# Designing a minibinder against hematopoietic prostaglandin D synthase

A tryptophan on a helix near the end of the target chain offers a broad, flat ring for a binder to rest against. Other aromatic residues and smaller nonpolar side chains lie nearby. This site belongs to the GST C-terminal domain of hematopoietic prostaglandin D synthase from chicken, Gallus gallus.

Target sequence: TPVEQALADAIVDTIDDFMMLFPWAEKNQDVKEKAFNDILTNKAPELLKDLDTFLGDKKWFVGKSVTWADFYWDVCSTTLLSYKADLADKYPRLLALRDRVEALPAIAAWIQKRPKTAI

The binder is a helical protein of 91 residues that meets the target through its second and third helices.

Starting design: SPKKKRQKKERKLQRQLDELKRRMAKLSPGQRAMLIPLAQAYDAFITYTTGKVDAAGDDSPDAADMDAEIAKIAAIVRELRRRVRIMEALN

Folding the sequences together gives this model.
């Protein structure tokens, strides 16, 4: 529905705004690593708390079925967890959402085909 | 038929994504890292939507949802294209 689409878009925008904080293009690796660590330690917990609060006990972020917001969370959190494996340990509902997305039959098949490296 | 029309739209969008991925491969590692989450989420979403369209009949009760999802895929492809063009211009 239009309302559900608007809510899903808002969640995606929130995650995307956070992902844009990282200096992905920084060429100095020491500067880049320090900034990543700072953001993951000092900024990510606020995002995760907000997402966890919004998700609550629901199966998906919005509505009765999976939306773009759930997919974006799964992919972005995979990237973030690759940098800090314990990042979401306090938010088991968000981790469970990842499991639900990845268990969708079409997505489970997609994961098998996905390149092991991030390019 | 509505099913064939949706399938044709999805194939076109998948080809556009594949082209954008090839263009992304020419960007620097940092530039690619900025775009990879969007491209991967799009792959997952079009994969999910394609499975739904392929399984549905022409008179599926999910028709409005499938059309909305395909429209969202098109919007996401436009956004990825915009970001790729910006990154290419910075090189």

Every structure and every effect on binding described here comes from computation rather than from an experiment. Each mutant is built on the best design so far, called the parent, and is compared with it.

## 1. p.Ala44Leu + p.Arg83Lys

Here is the prediction for p.Ala44Leu + p.Arg83Lys: binding is flat. On binder helix 2, Ala44 touches target Phe71 and Trp110, and leucine extends that reach to Val75 and Ile107. On helix 3, Arg83 forms a salt bridge with target Asp16, which lysine only grazes. A gain in packing may be cancelling a loss in charge pairing, although this mutant cannot separate the two. Neither mutation is kept.

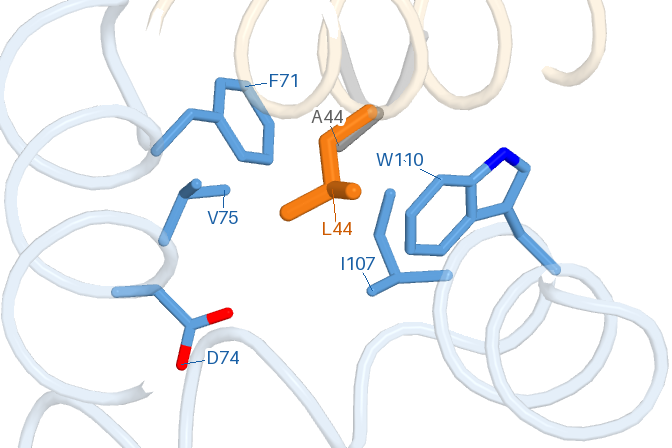
The site of p.Ala44Leu near target Phe71, Val75, Ile107 and Trp110, with the old side chain gray, the new one orange and target residues blue. The close-ups each come from a single predicted structure, whose polar contacts are dashed; some don't hold up in repeat predictions, and the text doesn't count them.

## 2. p.Ala33Val + p.Ala44Trp

There is reason to expect that p.Ala33Val + p.Ala44Trp makes binding weaker. In the parent's helix 2, Ala33 rests on target Trp24, and Ala44 on Phe71 and Trp110. The mutant cannot be placed reliably on the target, so its contacts are unknown. Tryptophan may be too bulky for the space around position 44, but the valine could also contribute. The parent stays.

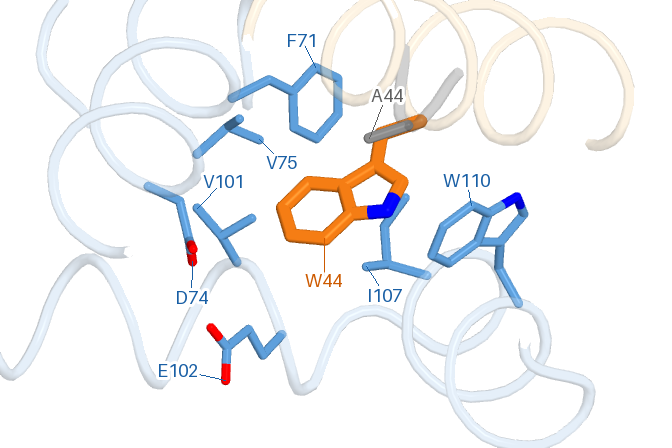
The site of p.Ala44Trp, with target residues including Phe71, Val75, Ile107 and Trp110.

## 3. p.Thr47Ile + p.Ile76Leu

Applied to this binder, p.Thr47Ile + p.Ile76Leu yields predicted binding about equal to the parent's. Binder position 47, on helix 2, still touches target Ala106 and Trp110, and position 76, on helix 3, still touches Trp68. Binder Ala41 loses its contact with target Trp68. The new side chains find no new partners, and neither is carried forward.

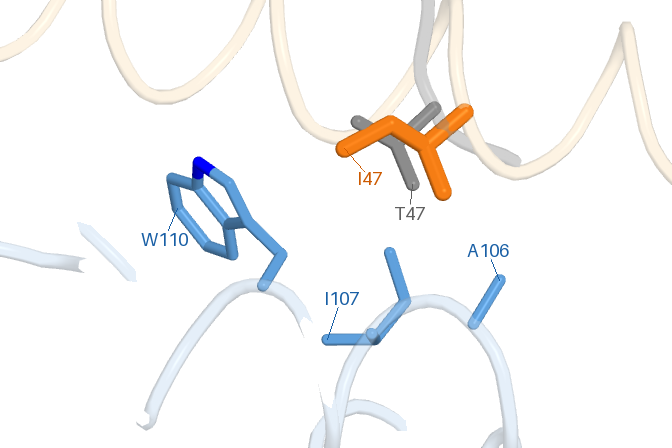
The site of p.Thr47Ile beside target Ala106, Ile107 and Trp110.

## 4. p.Ala44Thr + p.Tyr48His

Summary for p.Ala44Thr + p.Tyr48His: a large predicted setback. The parent's Tyr48, a turn along helix 2 from Ala44, lies against target Val66, Phe71 and Leu104. No dependable arrangement emerges for the mutant. Histidine is smaller and more polar than tyrosine, while threonine brings a hydroxyl and a branch close to the backbone. Either could suit this nonpolar surface poorly, and both are dropped.

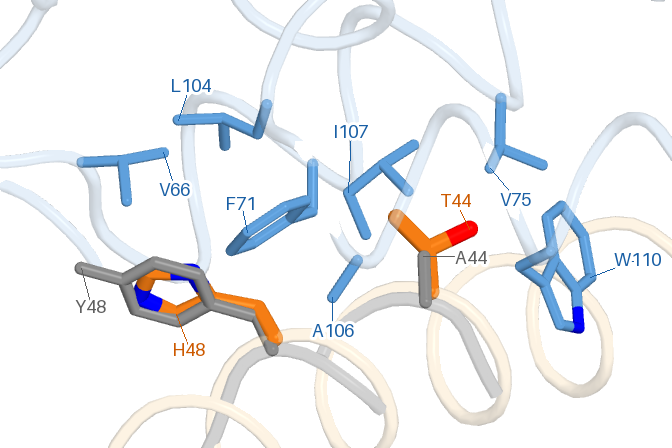
The sites of p.Tyr48His and p.Ala44Thr, with target residues including Val66, Phe71, Leu104 and Trp110.

## 5. p.Gly30Ser

The computed call for p.Gly30Ser is that binding stays level. Gly30, on binder helix 2, only brushes target Trp24 and Ala25, and serine is similarly marginal beside Trp24 and Lys32. The position seems too peripheral for a small side chain to matter. Glycine remains.

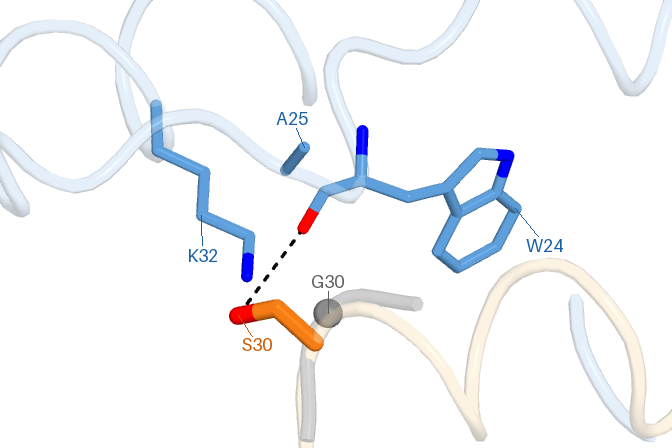
The site of p.Gly30Ser near target Trp24, Ala25 and Lys32.

## 6. p.Thr47Ile

We can expect p.Thr47Ile alone to weaken binding. The parent's Thr47 contacts target Ala106 and Trp110, but the mutant has no trustworthy bound model. The same mutation is tolerated alongside p.Ile76Leu in mutant 3, a difference the contacts do not explain. Threonine stays.

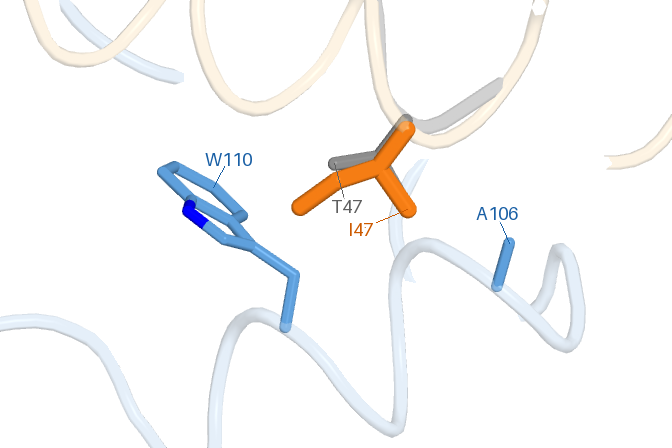
The site of p.Thr47Ile with target Ala106 and Trp110.

## 7. p.Ala44Leu + p.Asp65Glu

Introducing p.Ala44Leu + p.Asp65Glu yields a binder predicted to be much tighter. Binder Leu44 again reaches beyond alanine's partners, target Phe71 and Trp110, to Val75 and Ile107. On helix 3, Asp65 has no stable partner, whereas the longer glutamate hydrogen-bonds to target Ser65. Elsewhere, binder Pro37 gains target Tyr72 and binder Thr47 gains Ile107, while binder Ala41 loses Trp68 and Val75.

Leucine plausibly fills a nonpolar hollow that alanine leaves partly empty, but this comparison supports only the pair. The double mutant becomes the parent.

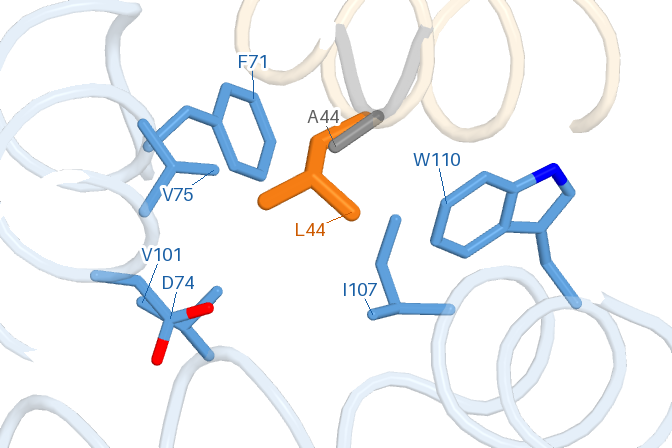
The site of p.Ala44Leu among target Phe71, Asp74, Val75, Val101, Ile107 and Trp110.

## 8. p.Tyr48Leu

In summary, p.Tyr48Leu is a major setback for predicted binding. It removes the binder ring that covers target Val66, Phe71 and Leu104, and the mutant's placement is uncertain. Together with mutant 4, this suggests that the patch needs something of tyrosine's size and shape, which neither a smaller ring nor a nonpolar branch supplies. Tyr48 is retained.

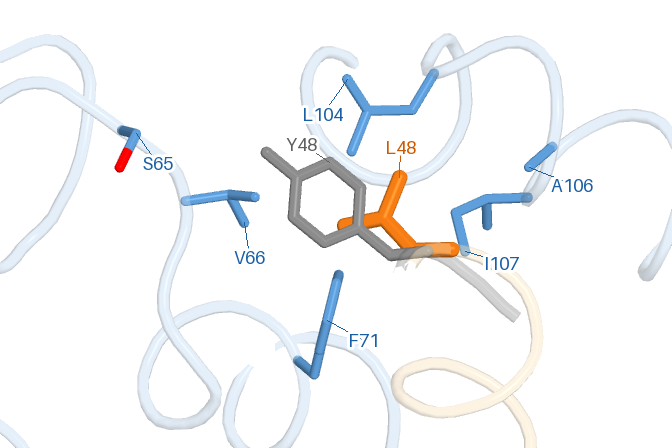
The site of p.Tyr48Leu, with target residues including Val66, Phe71 and Leu104.

## 9. p.Leu44Lys

Here is the call for p.Leu44Lys: modelled binding is down. The binder's lysine keeps target Phe71, Val75 and Ile107 and adds salt bridges to Asp74 and Glu102, but gives up Trp110. Binder Ala41 regains target Val75, while the recently gained contacts of binder Pro37 and Thr47 disappear. Burying a charge means stripping away its water, a cost these salt bridges may not repay. Leucine stays.

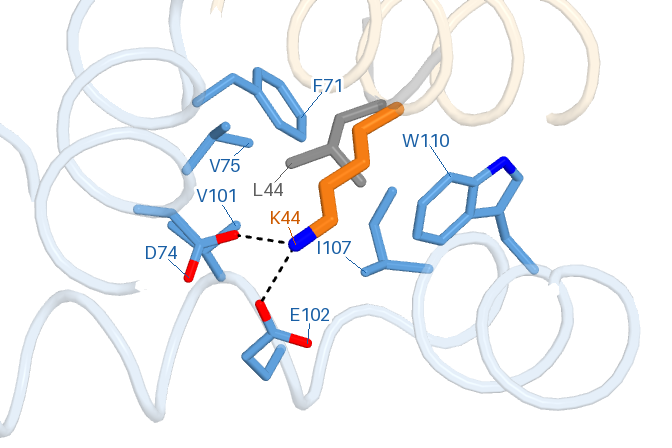
The site of p.Leu44Lys, with target residues including Phe71, Asp74, Glu102 and Trp110.

## 10. p.Leu44Ser

There is reason to expect that p.Leu44Ser makes binding far weaker. Of leucine's target partners, serine retains only Trp110. Binder Leu38 and Ala41 recover contacts with target Trp68, and Ala41 with Val75, while binder Pro37 loses Tyr72. A short, polar side chain probably leaves the hollow unfilled, and the neighbouring adjustments do not appear to compensate. The parent is unchanged.

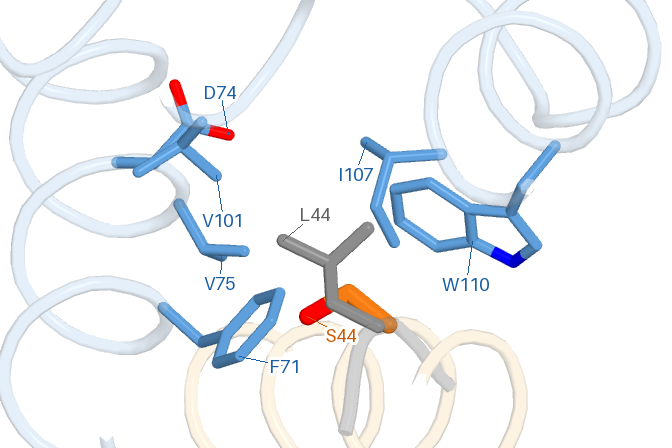
The site of p.Leu44Ser, with target residues including Phe71, Val75, Ile107 and Trp110.

## 11. p.Tyr42Leu

Applied to the parent, p.Tyr42Leu yields much tighter computed binding. Neither tyrosine nor leucine at this helix 2 position touches the target consistently, though binder Leu38 regains target Trp68. The contacts do not account for so large an effect. Perhaps the smaller side chain lets the binder's helices settle more favorably. The mutation is carried forward.

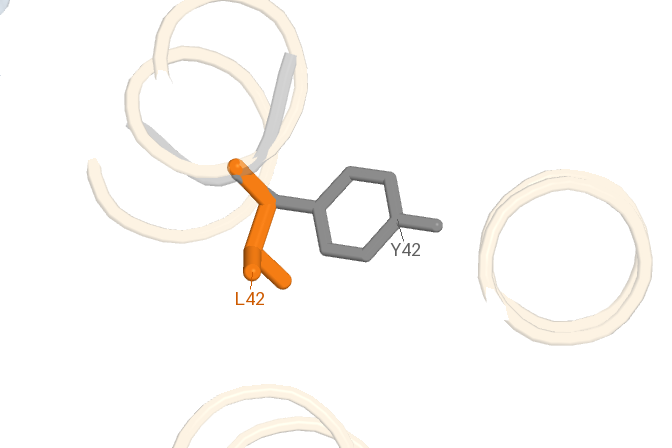
The site of p.Tyr42Leu, with no target residue close enough to be drawn.

## 12. p.Phe45Asp

Summary for p.Phe45Asp: a severe predicted setback. Phe45, on binder helix 2, nestles against target Trp68 and Phe71, whereas aspartate holds no lasting contact. The binder shifts on the target, separating binder Pro37 from Tyr72 and binder Thr47 from Trp110. A small, charged group is presumably a poor substitute for a ring in this aromatic cluster. Phe45 stays.

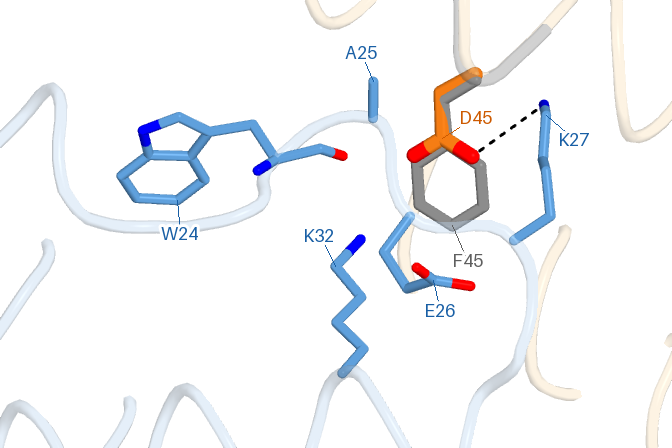
The site of p.Phe45Asp, with the old binder laid onto the new pose and target Trp24, Ala25, Glu26, Lys27 and Lys32 drawn.

## 13. p.Leu38Phe + p.Gly51Ala

The prediction for p.Leu38Phe + p.Gly51Ala is that binding goes up. Both positions lie on binder helix 2. Leu38 touches target Trp68, and phenylalanine spans both Trp68 and Tyr72. Gly51 has no regular partner, and alanine just reaches target Ala106. Binder Leu42 now meets target Trp68, while binder Pro37 leaves Tyr72.

Broader aromatic packing could help, as could alanine's greater preference for a helix. Their shares are unresolved, and both mutations enter the parent.

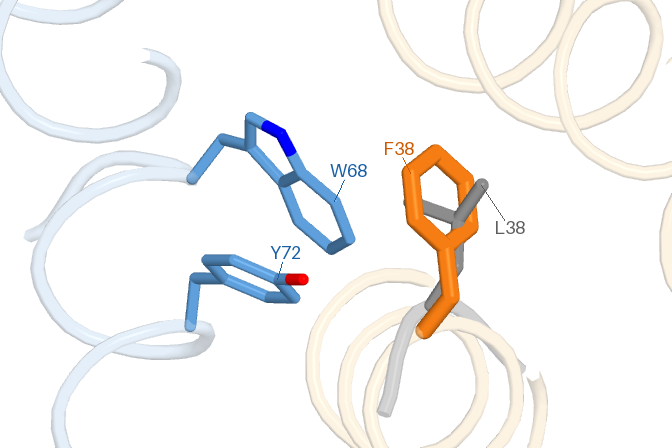
The site of p.Leu38Phe beside target Trp68 and Tyr72.

## 14. p.Leu44Pro

We can expect p.Leu44Pro to weaken binding greatly. Proline keeps target Phe71 and Trp110 but loses Val75 and Ile107, and binder Gln40 also loses target Val75. Besides having less reach, proline lacks the backbone amide hydrogen that helical hydrogen bonding requires, so it may distort helix 2. Leucine is retained.

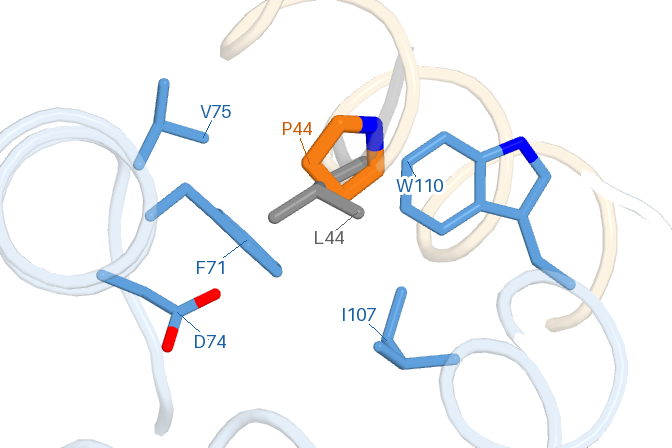
The site of p.Leu44Pro among target Phe71, Asp74, Val75, Ile107 and Trp110.

## 15. p.Glu65Asp

The reversion p.Glu65Asp yields a binder predicted to be roughly equivalent to the parent. Shortening the binder side chain removes the hydrogen bond to target Ser65 at little apparent cost. This points to Leu44 as the main contributor in mutant 7, although the surrounding sequence has since changed. The parent keeps Glu65.

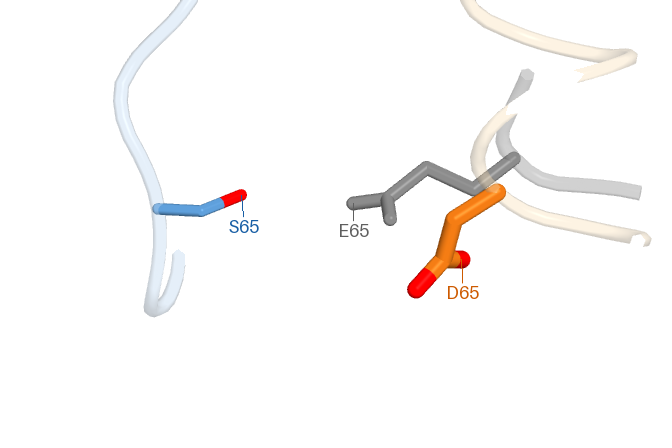
The site of p.Glu65Asp near target Ser65.

## 16. p.Lys72Gln

In summary, p.Lys72Gln is predicted to be neutral. Lys72, on binder helix 3, touches target Gln5 and forms a salt bridge with Asp9. Glutamine merely skims those residues and Trp68. The bridge may be worth little because water competes for both charges. Lysine remains.

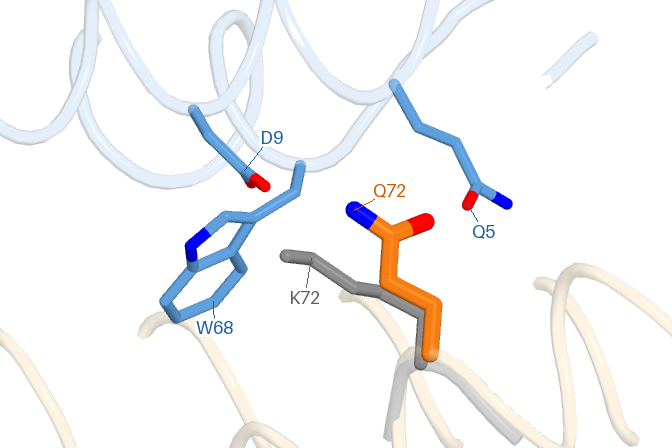
The site of p.Lys72Gln with target Gln5, Asp9 and Trp68.

## 17. p.Asp43Gln

Here is the call for p.Asp43Gln: predicted binding is up. On binder helix 2, both side chains lean on target Trp110, so no new partner explains the gain. A longer, uncharged side chain may sit more comfortably against the indole ring than a carboxylate does. The mutation is kept.

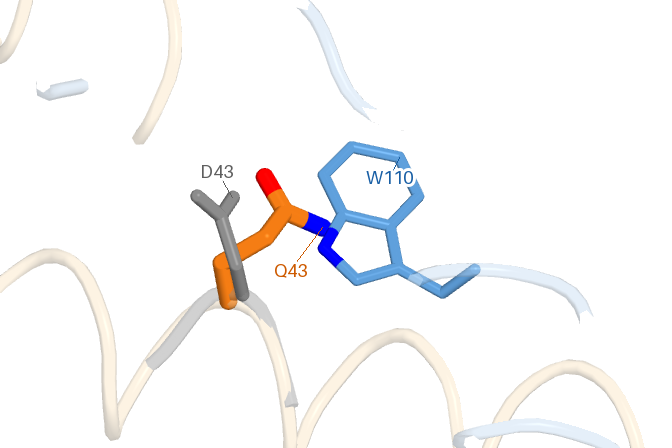
The site of p.Asp43Gln beside target Trp110.

## The resulting design

Mutant 17 is the best of the series. Relative to the start, it carries p.Leu38Phe + p.Tyr42Leu + p.Asp43Gln + p.Ala44Leu + p.Gly51Ala + p.Asp65Glu. Its predicted binding is far better, and its interface is modelled with confidence.

Final sequence: SPKKKRQKKERKLQRQLDELKRRMAKLSPGQRAMLIPFAQALQLFITYTTAKVDAAGDDSPDAAEMDAEIAKIAAIVRELRRRVRIMEALN

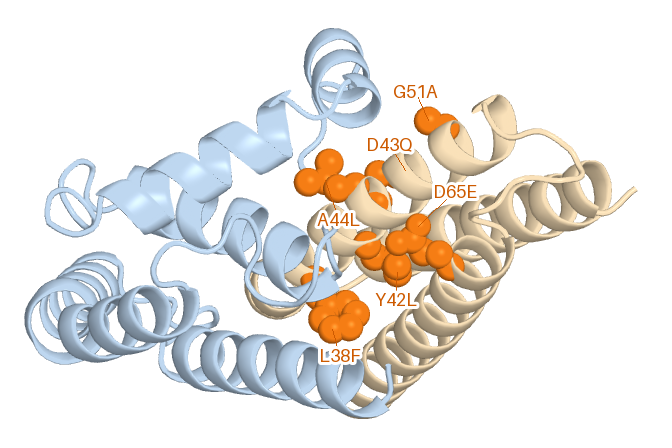
The whole final complex, with the target pale blue, the binder pale orange and the side chains that differ from the start as orange spheres.

## What this target wants from a binder

The predictions favor a nonpolar face on binder helix 2, centred on positions 44, 45 and 48. Leucine at 44 fits among target Phe71, Val75, Ile107 and Trp110. Phenylalanine at 45 meets target Trp68 and Phe71, and tyrosine at 48 covers Val66, Phe71 and Leu104.

Around this core, the models prefer leucine to tyrosine at binder position 42, glutamine to aspartate at 43, and threonine at 47 to isoleucine introduced alone. Phenylalanine at 38 and alanine at 51 are favored as a pair. On helix 3, the polar contacts of binder Glu65 and Lys72 each appear dispensable. Binder Arg83 may be worth preserving opposite target Asp16, since Leu44 brings no net gain when lysine replaces that arginine.

The predictions argue against lysine, serine or proline at binder position 44, and less certainly against tryptophan there. They also disfavor trading the ring at 45 for an acid or the ring at 48 for a smaller side chain. At the centre of this site, they favor well-fitted nonpolar packing over added salt bridges.